Designing a minibinder against MiaA

The target is bacterial tRNA (adenosine(37)-N6)-dimethylallyltransferase, MiaA.

Target sequence: MNALVFGIKWERPVLRERITLRLKQRLDQGLIEEVERLHQEGVSWASLHFYGLEYRFIAAHLQGELNKNDMYQKLNSAIHTFAKQQEKWFRRMERKGVDIHWLDGEGDVLDQARSYL

Starting binder sequence: SKRKEILEDLIKLLINYGLLEVKFKPNHLEVTLKIFVDYVSDAEKLKDEASKLLKEKGFKFSIEIIPKPELNGADIIIRIEFPQ

Predicted complex (target, then binder):
């Protein structure tokens, strides 16, 4: 069975900016309100822990355990830490023999992937 | 070709979320795309978008979401059957 594995490579400062921007975009698109709605519809705070990292920190904010600024700062920091853990996991996959085709995120990633299809 | 077009559309949809695995069966009549997505809510949205693309082009397919709470996300597995 032949497999192609693609990953996007970003320069570290660009990756860090993209991670923060995505969190801001999700918050602007109503992520806090989404978590609040789920709880109002019957999802327990404990269950929200398993929806994702963001849901845990936002739930803590909604429960009065973190103010909004602390929630944002802690969540942003946790997402950056999680991204570093993912990078380590990808390197471990390569050491195990997975051939990852790293595409330049600054370029046209579809055009780069197309050459392998 | 319709095969190449749908694969490019799906890669374009998925590639920015993480590692995208594309597996071809030896007979090349079946392809599996697998990707891990950081947010379960994003996985559901991507499933809907991928389903729309595949239905519009008339392919037989299945899409599975496997939650991975220990990794803060979910795997999406798309299986596509291509006509001969």
């Amino acid at each position: 069975m032949n497999a192609l594995v693609f990953g996007i490579k970003w320069e570290r400062p660009v990756l860090r900016e993209r991670i923060t921007l995505r969190l801001k975009q999700r918050l602007d698109q109503g992520l806090i309100e989404e978590v609040e709605r789920l709880h109002q519809e019957g999802v327990s705070w404990a269950s929200l822990h398993f929806y994702g990292l963001e849901y845990r920190f936002i739930a803590a904010h909604l429960q009065g355990e973190l103010n909004k600024n602390d929630m944002y700062q802690k969540l942003n920091s946790a997402i950056h830490t999680f991204a570093k853990q993912q990078e380590k996991w990808f390197r471990r996959m390569e050491r195990k023999g997975v051939d990852i085709h790293w595409l330049d995120g600054e370029g046209d990633v579809l055009d780069q992937a197309r050459s392998y299809l | 070709s319709k095969r190449k077009e749908i694969l490019e559309d799906l890669i374009k949809l998925l590639i920015n979320y993480g590692l995208l695995e594309v597996k071809f069966k030896p007979n090349h009549l079946e392809v599996t795309l697998k990707i891990f997505v950081d947010y379960v809510s994003d996985a559901e949205k991507l499933k809907d978008e991928a389903s729309k693309l595949l239905k519009e082009k008339g392919f037989k397919f299945s899409i599975e979401i496997i939650p991975k709470p220990e990794l803060n996300g979910a795997d999406i597995i798309i299986r596509i059957e291509f006509p001969q």

All structures and binding effects described here are computed predictions rather than measurements.

When introduced together, I15M, Y17D, V22W and D38G have essentially no effect on predicted binding. Binder Trp22 adds packing on target Leu4, but Met15 loses the contacts that isoleucine makes with target Phe6 and Leu103. Gains and losses may cancel, and the starting design remains the current lead.

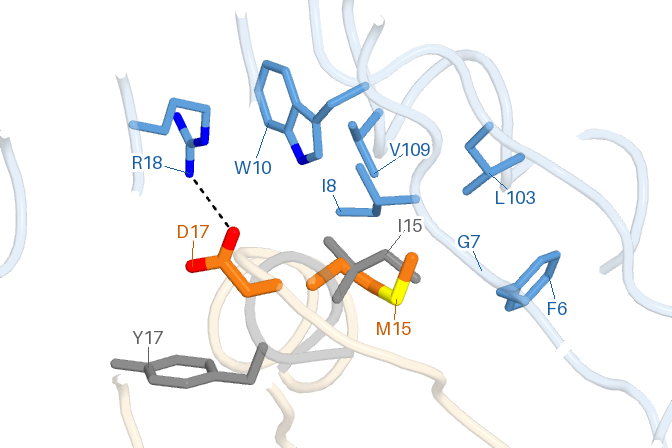
I15M and Y17D are shown near target Phe6, Ile8, Arg18 and Val109, with old side chains gray, new ones orange and target residues blue. In every panel, a dashed line is a polar contact in that particular model; only those that persist from model to model count as bonds in the text.

Variant L20I, V37A, K45E shows a large gain in predicted affinity. Where valine has no lasting contact, Ala37 in the binder's loop rests on target Phe82 and makes a backbone hydrogen bond to target Gln86. Binder Ile20 keeps the backbone pairing with target Phe6, and position 45 stays off the interface. The smaller alanine may let the loop settle closer, although no edit is tested alone. This variant becomes the current lead.

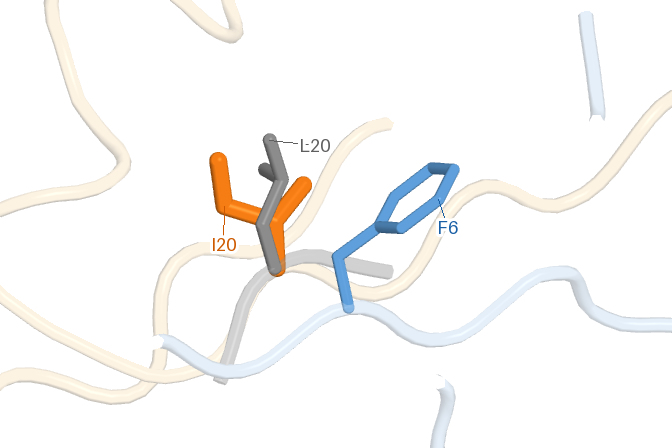
L20I is shown beside target Phe6.

With S41W applied, binding is predicted to be maintained. This binder loop position trades a hydrogen bond to target Arg26 for packing against target Arg26, Leu31, Glu34 and Tyr55, while binder Pro69 leaves target Phe50. The exchange appears even, and the current lead keeps serine.

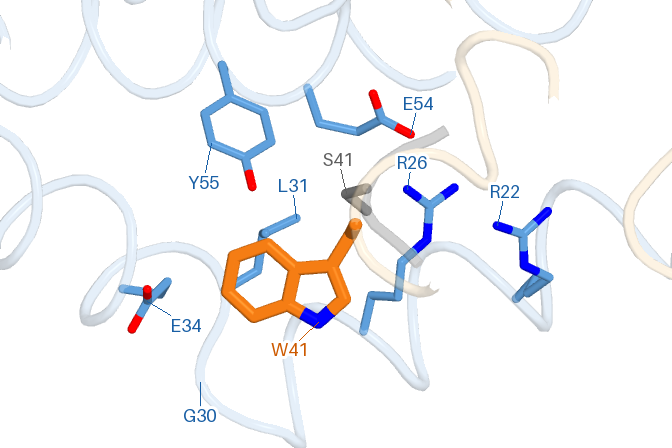
S41W is shown among target Arg26, Leu31, Glu34 and Tyr55.

Introducing P67F improves predicted binding. Proline in the binder's third strand has no stable target contact, whereas phenylalanine reaches target Phe50 and Tyr51. Covering these aromatic side chains with another ring plausibly explains the gain, along with new hydrogen bonds from binder Ser41 and Asn72 to target Glu54 and Arg56, respectively. The edit joins the current lead.

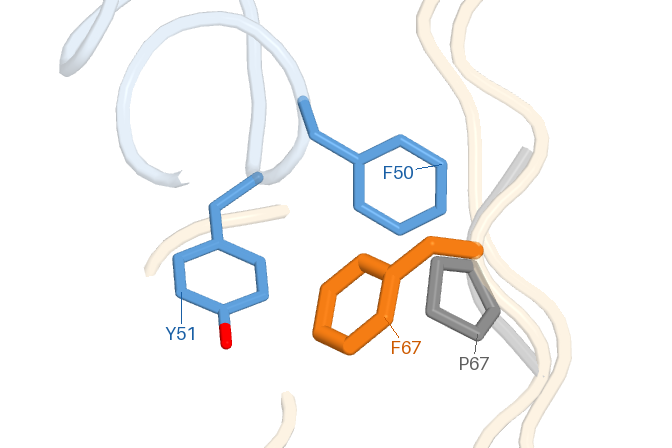
P67F is shown with target Phe50 and Tyr51.

Variant F24M, A37D, D42F shows a large loss in predicted affinity. Binder position 24 loses its packing on target Leu4, position 37 its hydrogen bond to target Gln86, and position 42 its salt bridge to target Arg22. A charged aspartate against target Phe82 may also be costly. The current lead is unchanged.

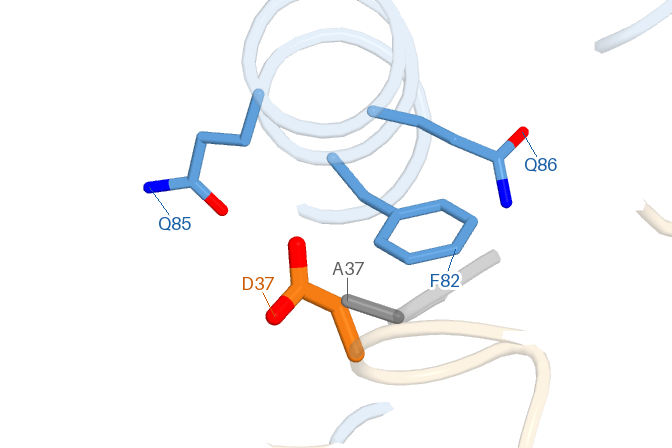
A37D is shown near target Phe82 and Gln86, with the old binder laid onto the new pose.

With I11K, K23A, D38Y and D42M applied, predicted binding is greatly reduced, and the edits are dropped. The binder cannot be placed reliably, so its new contacts are unknown. In the current lead, Ile11 of the first helix sits among target Phe6, Leu110, Ala113 and Leu117, a nonpolar patch likely to suit lysine poorly.

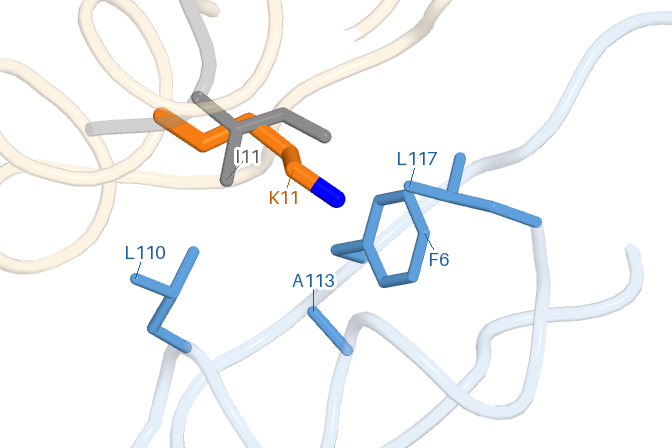
I11K is shown with target Phe6, Leu110, Ala113 and Leu117.

When introduced alone, N72L has no clear effect on predicted binding. Leucine in the binder's fourth strand preserves packing on target Leu53 and Phe82 but cannot hydrogen bond to target Arg56. Its greater hydrophobicity may offset that loss. The current lead stays as it is.

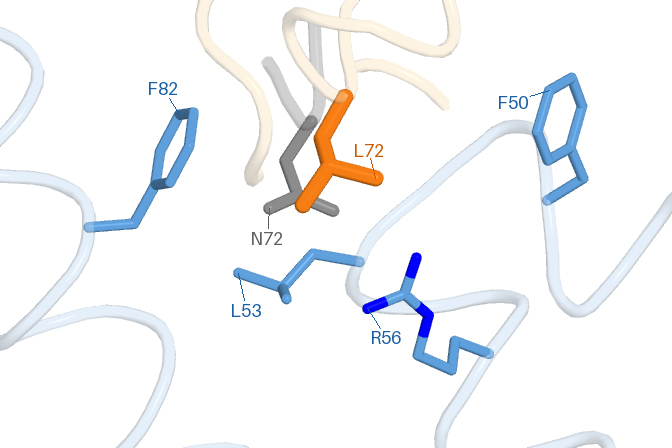
N72L is shown near target Leu53, Arg56 and Phe82.

For variant L7F, K23V, K25L, I35E, the prediction is a large loss in affinity. Binder Phe7 reaches target Phe6, Ala113 and Leu117, while binder Ile11 loses the latter two, suggesting that the ring displaces its helical neighbor. Binder Glu35 also gives up a marginal contact with target Gln86. The cause is not isolated, and no edit is kept.

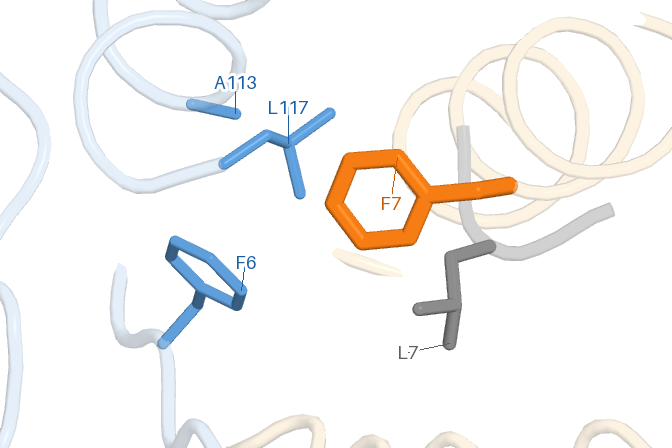
L7F is shown with target Phe6, Ala113 and Leu117.

With I15M, A37K, V40A and L71T applied, modelled binding is sharply reduced. Binder Met15 retains most of the packing at its position, but Lys37 loses the hydrogen bond to target Gln86, and Thr71 loses contact with target Trp89. The backbone bond from binder Asp38 to target Arg22 also disappears, so disturbed loops are a plausible cause. The current lead stands.

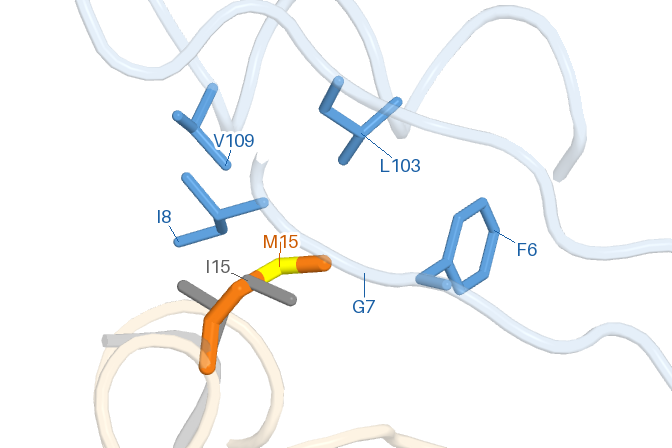
I15M is shown among target Phe6, Ile8, Leu103 and Val109.

Introducing E8S, L19S and E21S impairs predicted binding. Leu19, on the binder's first strand, fills a hydrophobic pocket formed by target Val5, Phe6, Phe90, Met93, Ile100 and Trp102, of which serine reaches only Phe90. Binder Ser8 also replaces a salt bridge to target Arg114 with a hydrogen bond, and Ser21 loses target Ala3. The underfilled pocket probably contributes, and the variant is set aside.

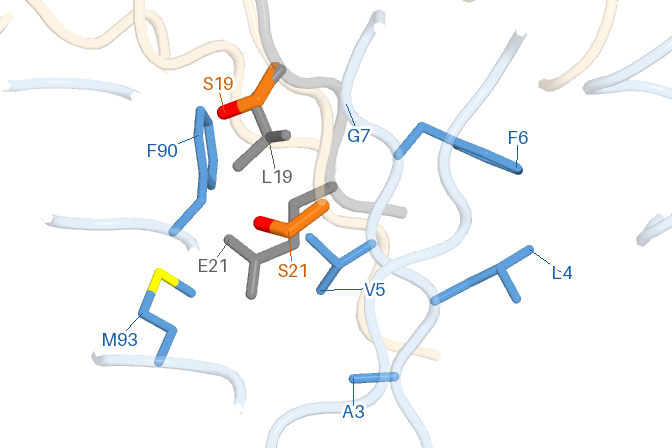
L19S and E21S are shown near target Ala3, Val5, Phe90 and Met93.

Variant G18K gives a large loss in computed affinity and is not kept. Binder Gly18 only grazes target Phe6, whereas lysine hydrogen bonds with target Ile8 and Gln86 and lies against target Phe90. However, binder Ile11 and Ile15 both lose target Phe6. Glycine's small size or backbone freedom may be what lets the preceding helix seat well.

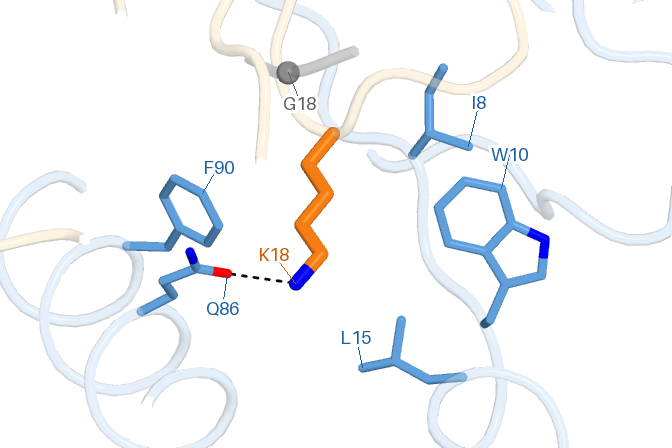
G18K is shown with target Ile8, Gln86 and Phe90.

With V22N, K25T, P69Y and N72M applied, binding is expected to be much reduced. Binder Asn22 still pairs with target Leu4, Tyr69 still meets target Phe50, and Met72 still covers target Leu53 and Phe82. Binder Phe24 loses target Leu4, and position 72 its hydrogen bond to target Arg56, but these changes hardly explain so large a drop. The current lead is retained.

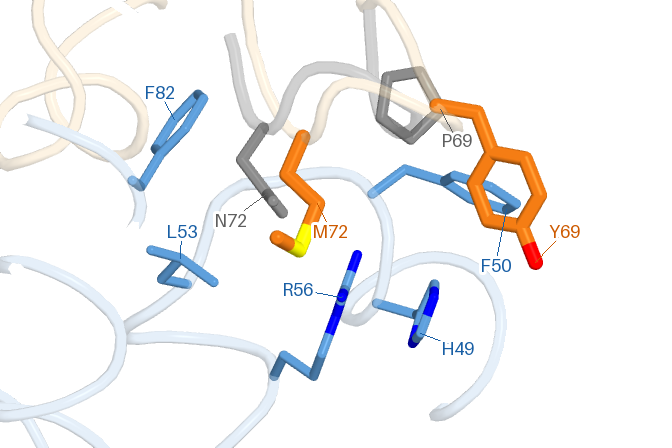
N72M and P69Y are shown near target Phe50, Leu53, Arg56 and Phe82.

When introduced into this binder, L19K, Y39N and N72R severely impair predicted binding. Binder Lys19 keeps only target Phe90 from the leucine's pocket, Asn39 swaps packing on target Arg22 for a hydrogen bond, and Arg72 lies close to target Arg56. Lost hydrophobic burial and repulsion between positive charges are both likely penalties. None of these edits is carried forward.

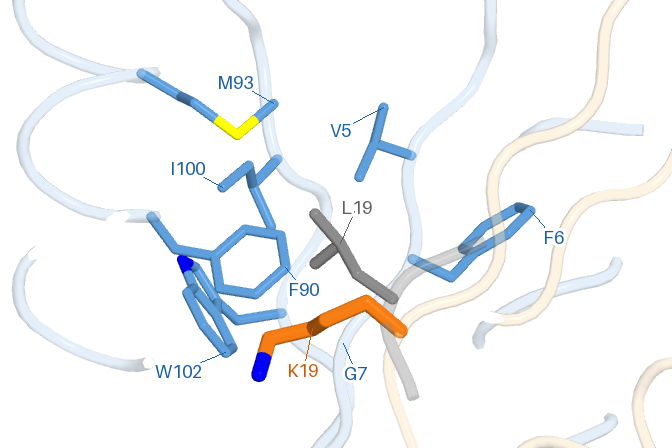
L19K is shown among target Phe6, Phe90, Met93, Ile100 and Trp102.

Variant K4R, D38N, D42S, N72L shows a gain in predicted affinity. Unlike the lysine it replaces, binder Arg4 lies against target Leu117 and hydrogen bonds to its backbone. Binder Asn38 keeps its backbone bond to target Arg22 while its packing moves from target Ile79 to Ile19, and Ser42 replaces the salt bridge to that arginine with a hydrogen bond. Since N72L alone is neutral, the gain probably involves the other edits. All four enter the current lead.

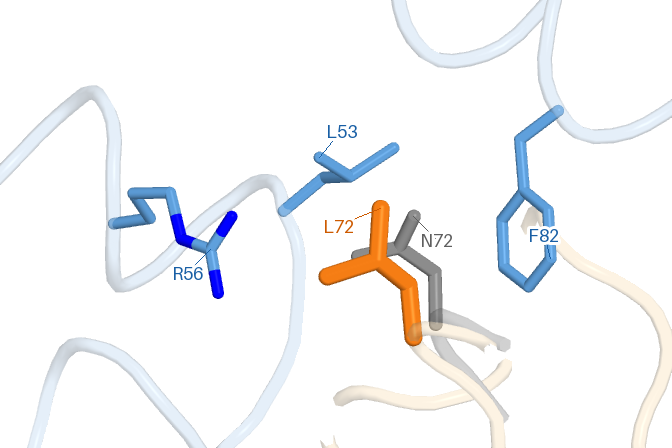
N72L is shown beside target Leu53, Arg56 and Phe82.

With N16Y, V22I, F36N and P69M applied, predicted binding is greatly reduced. Binder Phe36 bridges target Ile8 and Phe90, whereas asparagine touches target Trp89 instead. The binder shifts, and its Arg4 leaves target Leu117. Losing the ring may unseat the loop, and new contacts, such as binder Tyr16 with target Arg18, apparently do not compensate. The edits are discarded.

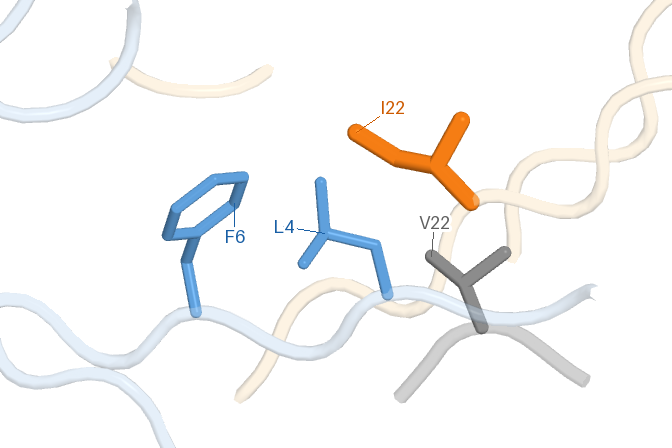
V22I is shown with target Leu4 and Phe6.

Introducing I80V has essentially no effect on predicted binding. Neither side chain at this position in the binder's fourth strand makes lasting target contact, which probably explains the tolerance despite some contacts lost elsewhere. The current lead keeps isoleucine.

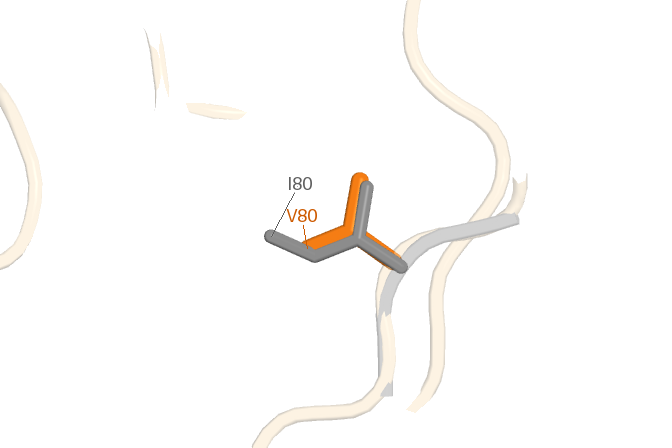
I80V is shown with no target residue close enough to be drawn.

The best design carries K4R, L20I, V37A, D38N, D42S, K45E, P67F and N72L, and is predicted to bind far better than the starting binder.

Final sequence: SKRREILEDLIKLLINYGLIEVKFKPNHLEVTLKIFANYVSSAEELKDEASKLLKEKGFKFSIEIIFKPELLGADIIIRIEFPQ

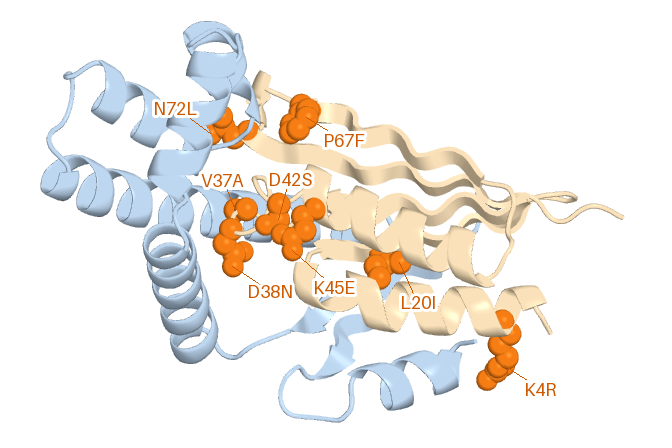
The whole final complex is shown with the target pale blue, the binder pale orange and side chains that differ from the start as orange spheres.

Against this target, the predictions favor a binder strand that pairs, through positions 20 and 22, with the backbone of target Phe6 and Leu4, surrounded by hydrophobic side chains. Binder Leu19 fills the pocket around target Phe90 and Trp102, Ile11 and Ile15 cover target Phe6 and the neighboring helix, and Phe24 and Phe36 meet target Leu4 and Ile8. An aromatic ring at binder position 67, beside target Tyr51, is the one gain traced to a single edit.

The predictions also favor glycine at binder position 18 and, less certainly, a small alanine at 37, arginine at 4 and polar residues at 38 and 42 facing target Arg22. Binder position 72 accepts asparagine or leucine. They argue against small polar or charged residues at the hydrophobic anchors, charge at binder position 37, positive charge beside target Arg56, and added bulk that wins new contacts by displacing the binder's first helix.